Changing a minibinder against a Hyphomonas DUF2267 domain-containing protein

The target, a DUF2267 domain-containing protein from Hyphomonas: MPVPPEYLRVGEFFTDFLLRVKAECMLTSRHQAYTCMQAVITVFRRRLTPEQVIRFVQILPPVVGTILVDGWSPEEFTTKWGSREDLTAEVRRFRHDHNLSTGSTITDVARAIRGTIGDEVLDTFLSDLSPDAQAYWRI

The starting binder, 89 residues long: SKRDRAILRRAMQVLLARFIRGGVLDEEAFGLLVKPFRSLLRGFGFSVKPEDVKEFVIDLVEELIEKDPFSDESKEYARAVLRRVEESS

Co-folded model of the target and the binder:
Amino acid sequence: MPVPPEYLRVGEFFTDFLLRVKAECMLTSRHQAYTCMQAVITVFRRRLTPEQVIRFVQILPPVVGTILVDGWSPEEFTTKWGSREDLTAEVRRFRHDHNLSTGSTITDVARAIRGTIGDEVLDTFLSDLSPDAQAYWRI
Amino acid sequence: SKRDRAILRRAMQVLLARFIRGGVLDEEAFGLLVKPFRSLLRGFGFSVKPEDVKEFVIDLVEELIEKDPFSDESKEYARAVLRRVEESS
Repeated sequence: MPVPPEYLRVGEFFTDFLLRVKAECMLTSRHQAYTCMQAVITVFRRRLTPEQVIRFVQILPPVVGTILVDGWSPEEFTTKWGSREDLTAEVRRFRHDHNLSTGSTITDVARAIRGTIGDEVLDTFLSDLSPDAQAYWRI
Repeated sequence: SKRDRAILRRAMQVLLARFIRGGVLDEEAFGLLVKPFRSLLRGFGFSVKPEDVKEFVIDLVEELIEKDPFSDESKEYARAVLRRVEESS
């Protein structure tokens, strides 16, 4: 008998999310999916105020929220937006020797996150952020 | 700084509330919080021992259980998990 959604363990939900990331990014393992997803959300985090990071945590799946703040320092907010090409290069440099991200990885992860938390939830959070922040998650 | 400490505490409260609301808090979920909380404390300039992080997380869970509108069943389950975690130290 399948467990009702309200009783799903946090680890099982995170595993399902990683499988979605793996599929969207066309990767071969959940470890690869973890690193690509971490890269995408970390690059985004660097452009957020501390208050905005906290608001983002509130809409992310629980374990994803912990990954978002891994290594987080309040001094990061000075990072400026760049072109899509610049942001993609930054994602690909994240833990370079463990990261199989590609030119499409930001969009692929955006599809996975949107598929997990819903477009309305994400777009409501983004609605009072900059045009660059909104564009980051556009699919 | 006072602002940094307020931001840190708020981030930890929000993360913990997401675990409680996103699913039933259990020993697995509690264990998943220790490492990220330690990382968060380090990122904000605090040097902490693992056992101090565990005690801090326990205190914060107890605070959130009392303040947030969780079901009585979820509160009772979370308290039972905390009791087991405290006894295993």

The site includes the target's helical residues R9, V10, P50, E51, I54, V57, Q58, P62, V63, G65, T66, V69, P74 and F77, along with D70 and W72 in a loop. All structures and shifts in binding here come from computation, not experiment. Each step changes the parent, the best binder so far, and is compared with it.

1. Binder Y77, in helix 4, has no lasting contact with the target. What follows from Y to K at position 77? Predicted binding is stronger, and this variant becomes the parent. The lysine makes no lasting contact either, so the contacts leave the gain unexplained.

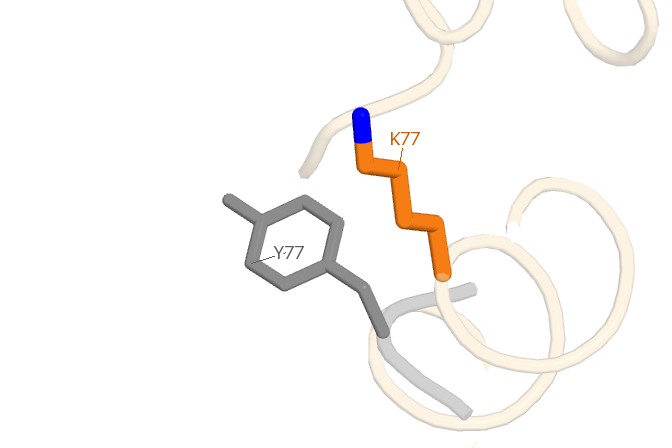
Y to K at binder position 77, with no target residue near enough to draw; close-ups show old side chains gray, new ones orange and target residues blue. Dashes in these pictures mark polar contacts in a single prediction; the discussion ignores those that don't recur across predictions.

2. In helix 1, binder R3 grazes target E51 and binder I7 rests on target P50 and W72. The binder's loop residue V24 meets target V10, while its E55, in helix 3, has no partner. What comes of R to E at position 3, I to L at 7, V to R at 24 and E to Q at 55? The modelled interaction gets much weaker, so the parent stays. Binder L7 meets target P50 and I54, R24 only brushes target P62, and E3 and Q55 make no lasting contact. Binder R10 gains a salt bridge to target E51, while binder D4 leaves target P74. Lost nonpolar contact may contribute, but no single change can be blamed.

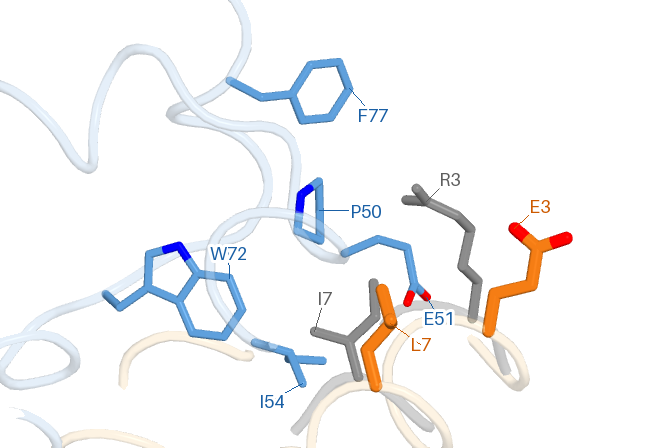
I to L at position 7 and R to E at 3, with target P50, E51, I54, W72 and F77.

3. Binder A17, in helix 1, lacks a target partner, and binder V24 lies against target V10. How do A to K at position 17 and V to E at 24 fare? Predicted binding is weaker, and the pair is dropped. The lysine finds no partner, and the glutamate scarcely reaches target V10. That looser contact alone is too little to explain the result.

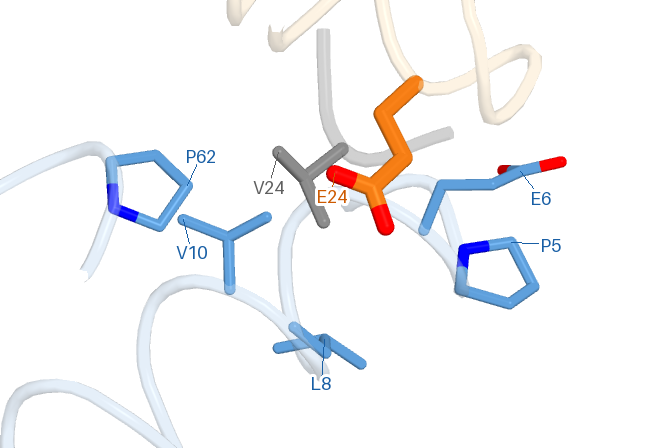
V to E at position 24, with target P5, E6, L8, V10 and P62.

4. Binder V14, in helix 1, sits against target I54, V57 and Q58, and binder P36, in helix 2, against target T66. What about V to R at position 14 with P to A at 36? The modelled interaction weakens sharply, and neither is kept. The binder cannot be placed reliably. A long, charged arginine may fit poorly on this largely nonpolar patch, though removing the proline could matter too.

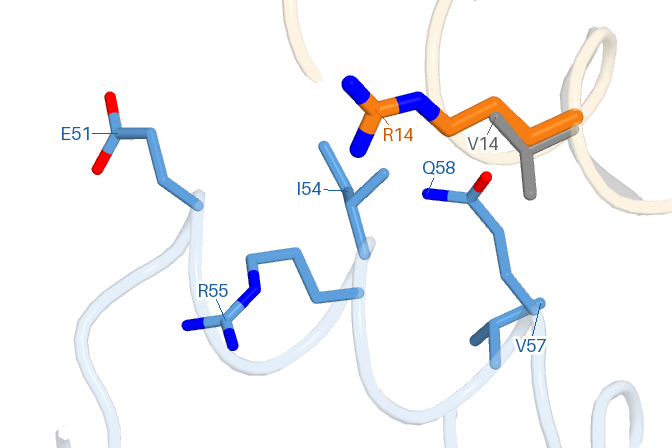
V to R at position 14, with the variant overlaid on the parent, beside target E51, I54, R55, V57 and Q58.

5. The binder's loop residue D26 now only brushes target V10. In helix 2, binder A29 touches target V10, P36 touches target T66, and S39 hydrogen-bonds to target D70 and the G71 backbone. What happens with D to N at position 26, A to K at 29, P to I at 36 and S to A at 39? Predicted binding is far weaker, and the parent stands. The binder sits differently: its I36 meets target I54 and W72, A39 meets target V57 and Q58, K29 grazes target P74, and N26 has no partner. Alanine cannot make serine's side-chain hydrogen bonds, which may help unseat the helix, but the effects cannot be separated.

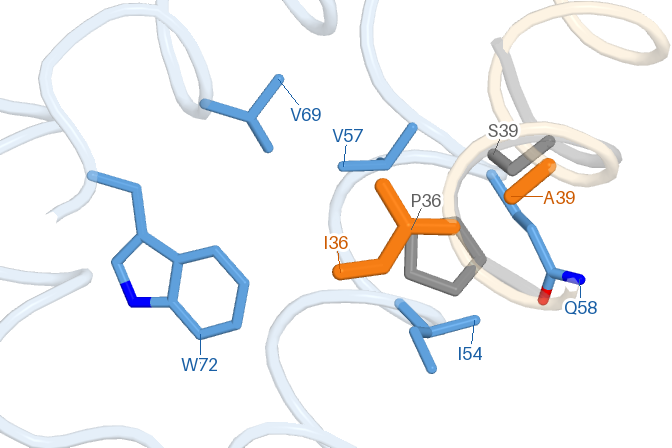
S to A at position 39 and P to I at 36, with the parent overlaid on the variant, beside target I54, V57, Q58, V69 and W72.

6. Binder A11, in helix 1, lightly touches target I54 and W72, and binder F44, in helix 2, leans on target W72 and P74. Where do A to S at position 11 and F to V at 44 lead? The modelled interaction gets much weaker, with no trustworthy placement, and both are discarded. Serine adds polarity in nonpolar surroundings, and valine lacks phenylalanine's broad ring; either could be responsible.

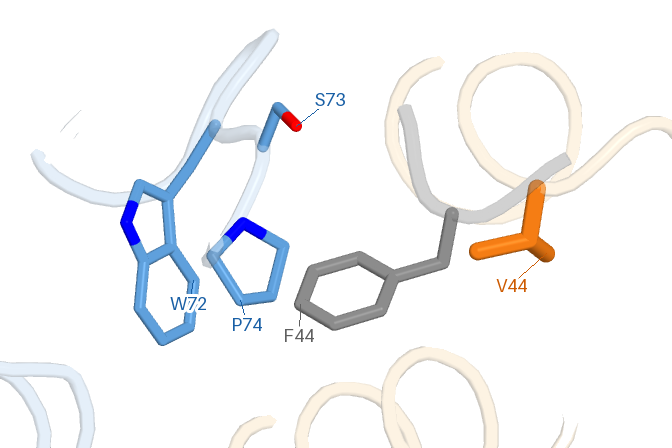
F to V at position 44, with target W72, S73 and P74.

7. In helix 1, binder R10 lies along target I54, and binder F19 covers target V10, P62, V63 and T66. What is the effect of R to F at position 10 and F to I at 19? Predicted binding is much weaker, leaving the parent in place. The binder's position becomes uncertain. Isoleucine may cover the patch less well than a flat ring, although the arginine is lost at the same time.

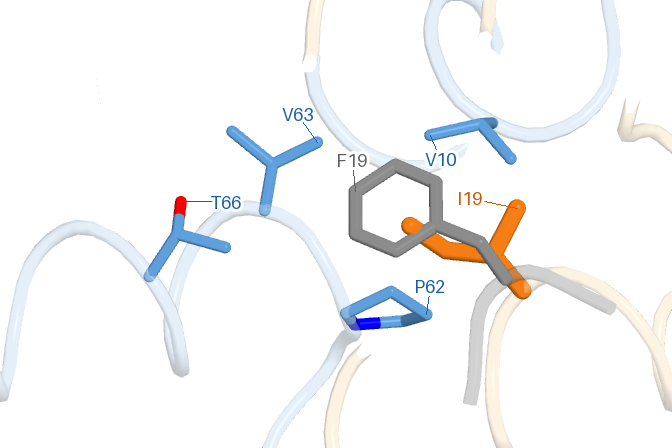
F to I at position 19, with target V10, P62, V63 and T66.

8. Binder D4, early in helix 1, touches target P74, while binder A17 has no partner. How does the design respond to D to Y at position 4 and A to K at 17? The modelled interaction gets stronger, making this the new parent. Binder Y4 keeps the contact with target P74, and K17 makes none that lasts. An aromatic face plausibly suits proline better than a carboxylate does, but neither change is tested alone.

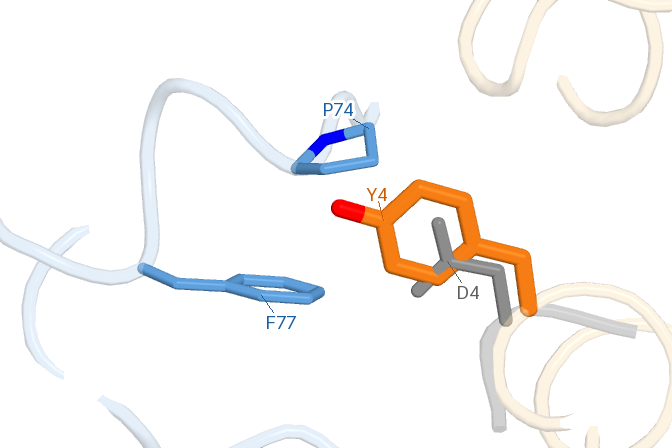
D to Y at position 4, with target P74 and F77.

9. Binder F19 still spans target V10, P62, V63 and T66. What does F to L at position 19 do by itself? Predicted binding is weaker, so phenylalanine stays. Leucine retains only target P62, and binder S39 loses its hydrogen bond to the target's G71 backbone. Being nonpolar is apparently not enough here: the patch seems to need the ring's breadth.

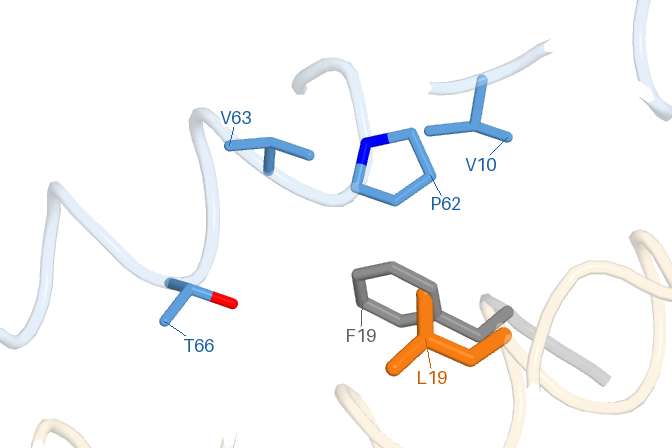
F to L at position 19, with target V10, P62, V63 and T66.

10. Binder A11 rests against target I54. What results from A to L at position 11? The modelled interaction is about the same, and the parent is retained. Leucine reaches target I54, V57, V69 and W72, and binder Y4 gains target F77, but binder I7 loses target W72. The gains and the loss may cancel; more contact need not mean stronger predicted binding.

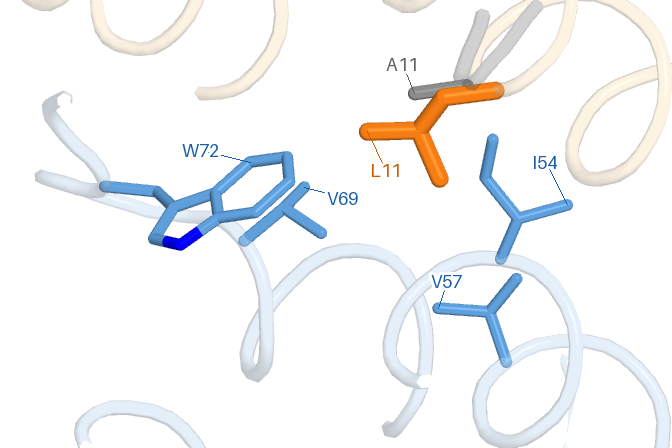
A to L at position 11, with target I54, V57, V69 and W72.

11. Binder V24 touches target V10, and binder L32, in helix 2, has no lasting target contact. What about V to E at position 24 with L to I at 32? Predicted binding is essentially unchanged, and neither is adopted. The glutamate just grazes target V10, the isoleucine finds no partner, and binder F19 loses target V10. Glutamate at 24 therefore seems tolerable here, which cautions against blaming it alone for step 3.

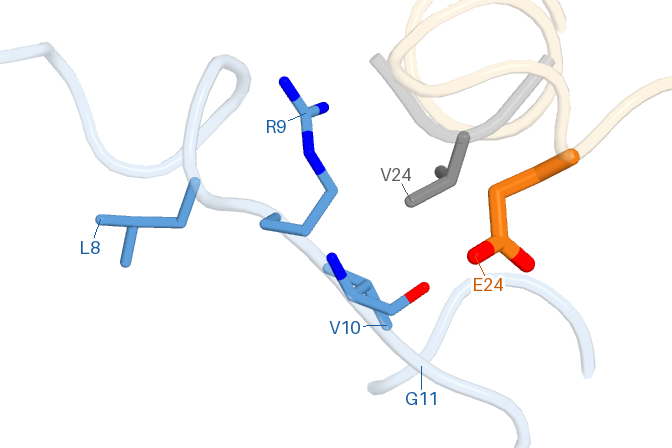
V to E at position 24, with target L8, R9, V10 and G11.

12. Binder F44 nestles against target W72, S73, P74 and F77. How does F to H at position 44 fare? The modelled interaction gets far weaker, and the change is dropped. Histidine keeps only target P74, and binder I7 loses target W72. New contacts from binder Y4 to target E75, and from binder L8 to target W72 and P74, do not compensate. A smaller, more polar ring probably suits this hydrophobic corner poorly.

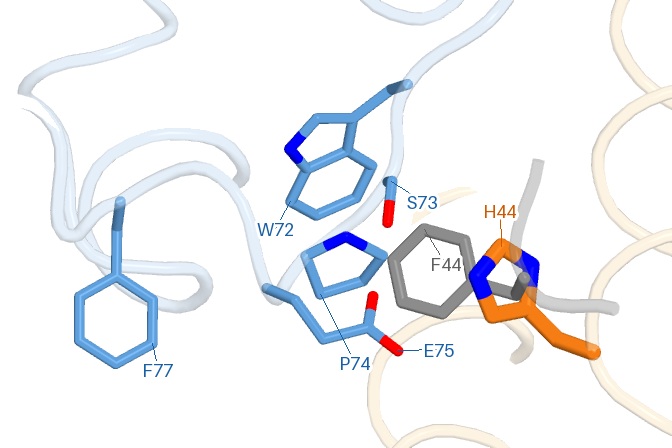
F to H at position 44, with target W72, S73, P74, E75 and F77.

13. Binder A11 meets target I54, and binder F19 meets target V10, P62, V63 and T66. What follows from A to W at position 11 and F to Y at 19? Predicted binding falls steeply, and the parent remains. No dependable arrangement emerges. Tryptophan may be too bulky where leucine fits, or tyrosine's hydroxyl may be unwelcome on a mostly nonpolar patch.

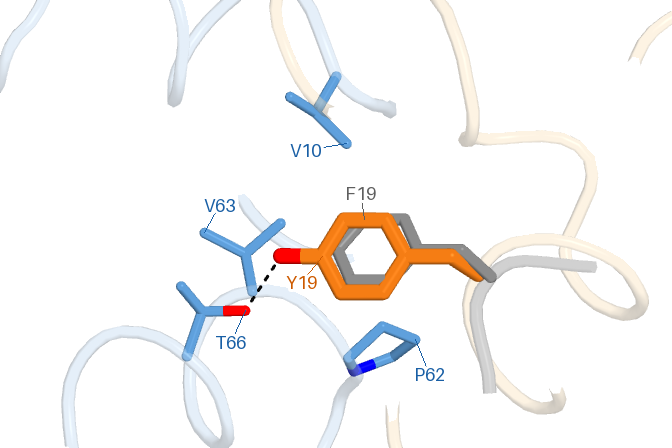
F to Y at position 19, with target V10, P62, V63 and T66.

14. Binder Y4 lies on target P74, and binder F19 has the same partners as before. What comes of Y to M at position 4 and F to M at 19? The modelled interaction is much weaker, so both rings stay. The binder's placement is unreliable. Flexible methionines may replace flat rings poorly; this fits step 9, though either change could dominate.

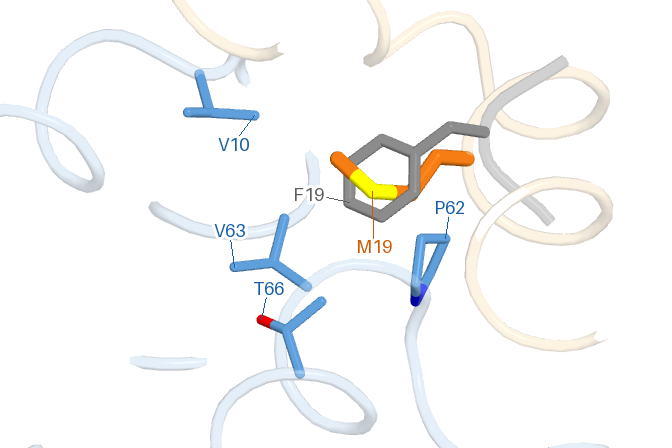
F to M at position 19, with target V10, P62, V63 and T66.

15. Binder L15, in helix 1, contacts target V57, G65 and T66. What happens with L to A at position 15? Predicted binding is weaker, and leucine is kept. Alanine only skims target V57 and T66, and binder F19 loses target T66. Leucine probably fills the space over the target's glycine and supports the nearby ring.

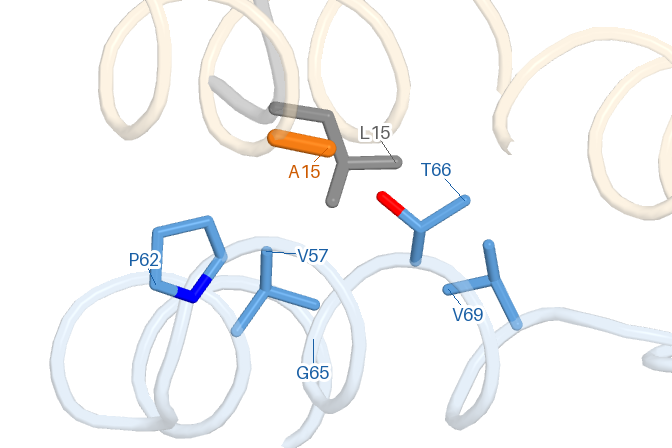
L to A at position 15, with target V57, P62, G65, T66 and V69.

16. Binder I7 touches target P50, W72 and F77, and binder S39 hydrogen-bonds to target D70 and the G71 backbone. The binder's D68, in a loop, and E86, in helix 4, have no partners. Where do I to L at position 7, S to N at 39, D to E at 68 and E to R at 86 lead? The modelled interaction gets stronger, and all are carried forward. Binder L7 meets target P50, I54 and W72, while binder Y4 picks up target F77. Binder N39 bonds to target D70 but not G71, and E68 and R86 remain without partners. Better nonpolar fit may help, but no change is isolated, and L7 also appears in step 2's much weaker variant.

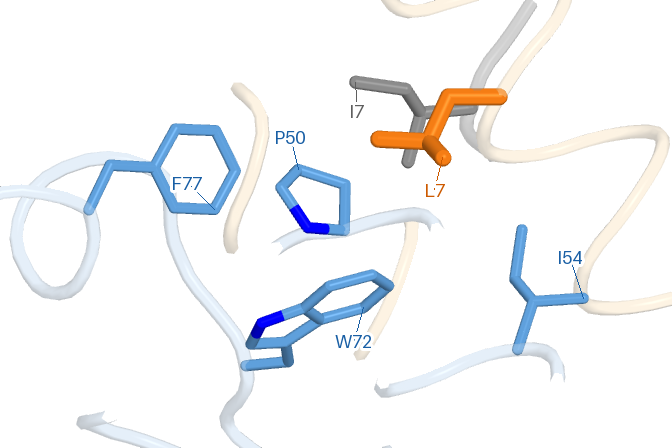
I to L at position 7, with target P50, I54, W72 and F77.

The best design overall combines steps 1, 8 and 16, and its predicted binding is far stronger than the starting binder's: SKRYRALLRRAMQVLLKRFIRGGVLDEEAFGLLVKPFRNLLRGFGFSVKPEDVKEFVIDLVEELIEKEPFSDESKEKARAVLRRVRESS

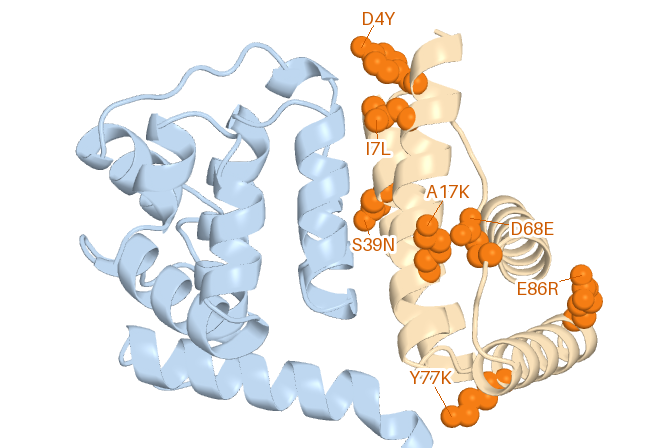
The final complex, with the target pale blue, the binder pale orange and side chains that differ from the start as orange spheres.

The predictions favor broad nonpolar coverage of this target. Single changes give the clearest support to binder F19 over target V10, P62 and V63, binder F44 against target W72, P74 and F77, and binder L15 over target V57, G65 and T66. Less directly, they favor an aromatic residue at binder position 4 beside target P74 and aliphatic ones at 7 and 14 around target I54. Position 11 accepts alanine or leucine.

Polar contacts complete the modelled interface: binder R10 pairs with target E51, binder R18 hydrogen-bonds to the backbone of target Q58 and L60, and binder N39 bonds to target D70. Lysine at binder position 77 is favored for unclear reasons, despite ending up near the like charge of target R9. The predictions argue against smaller or more polar side chains at 19 and 44 and against trimming 15. Arginine at 14, tryptophan at 11 and alanine at 39 also warrant caution, though each is tried only alongside other changes.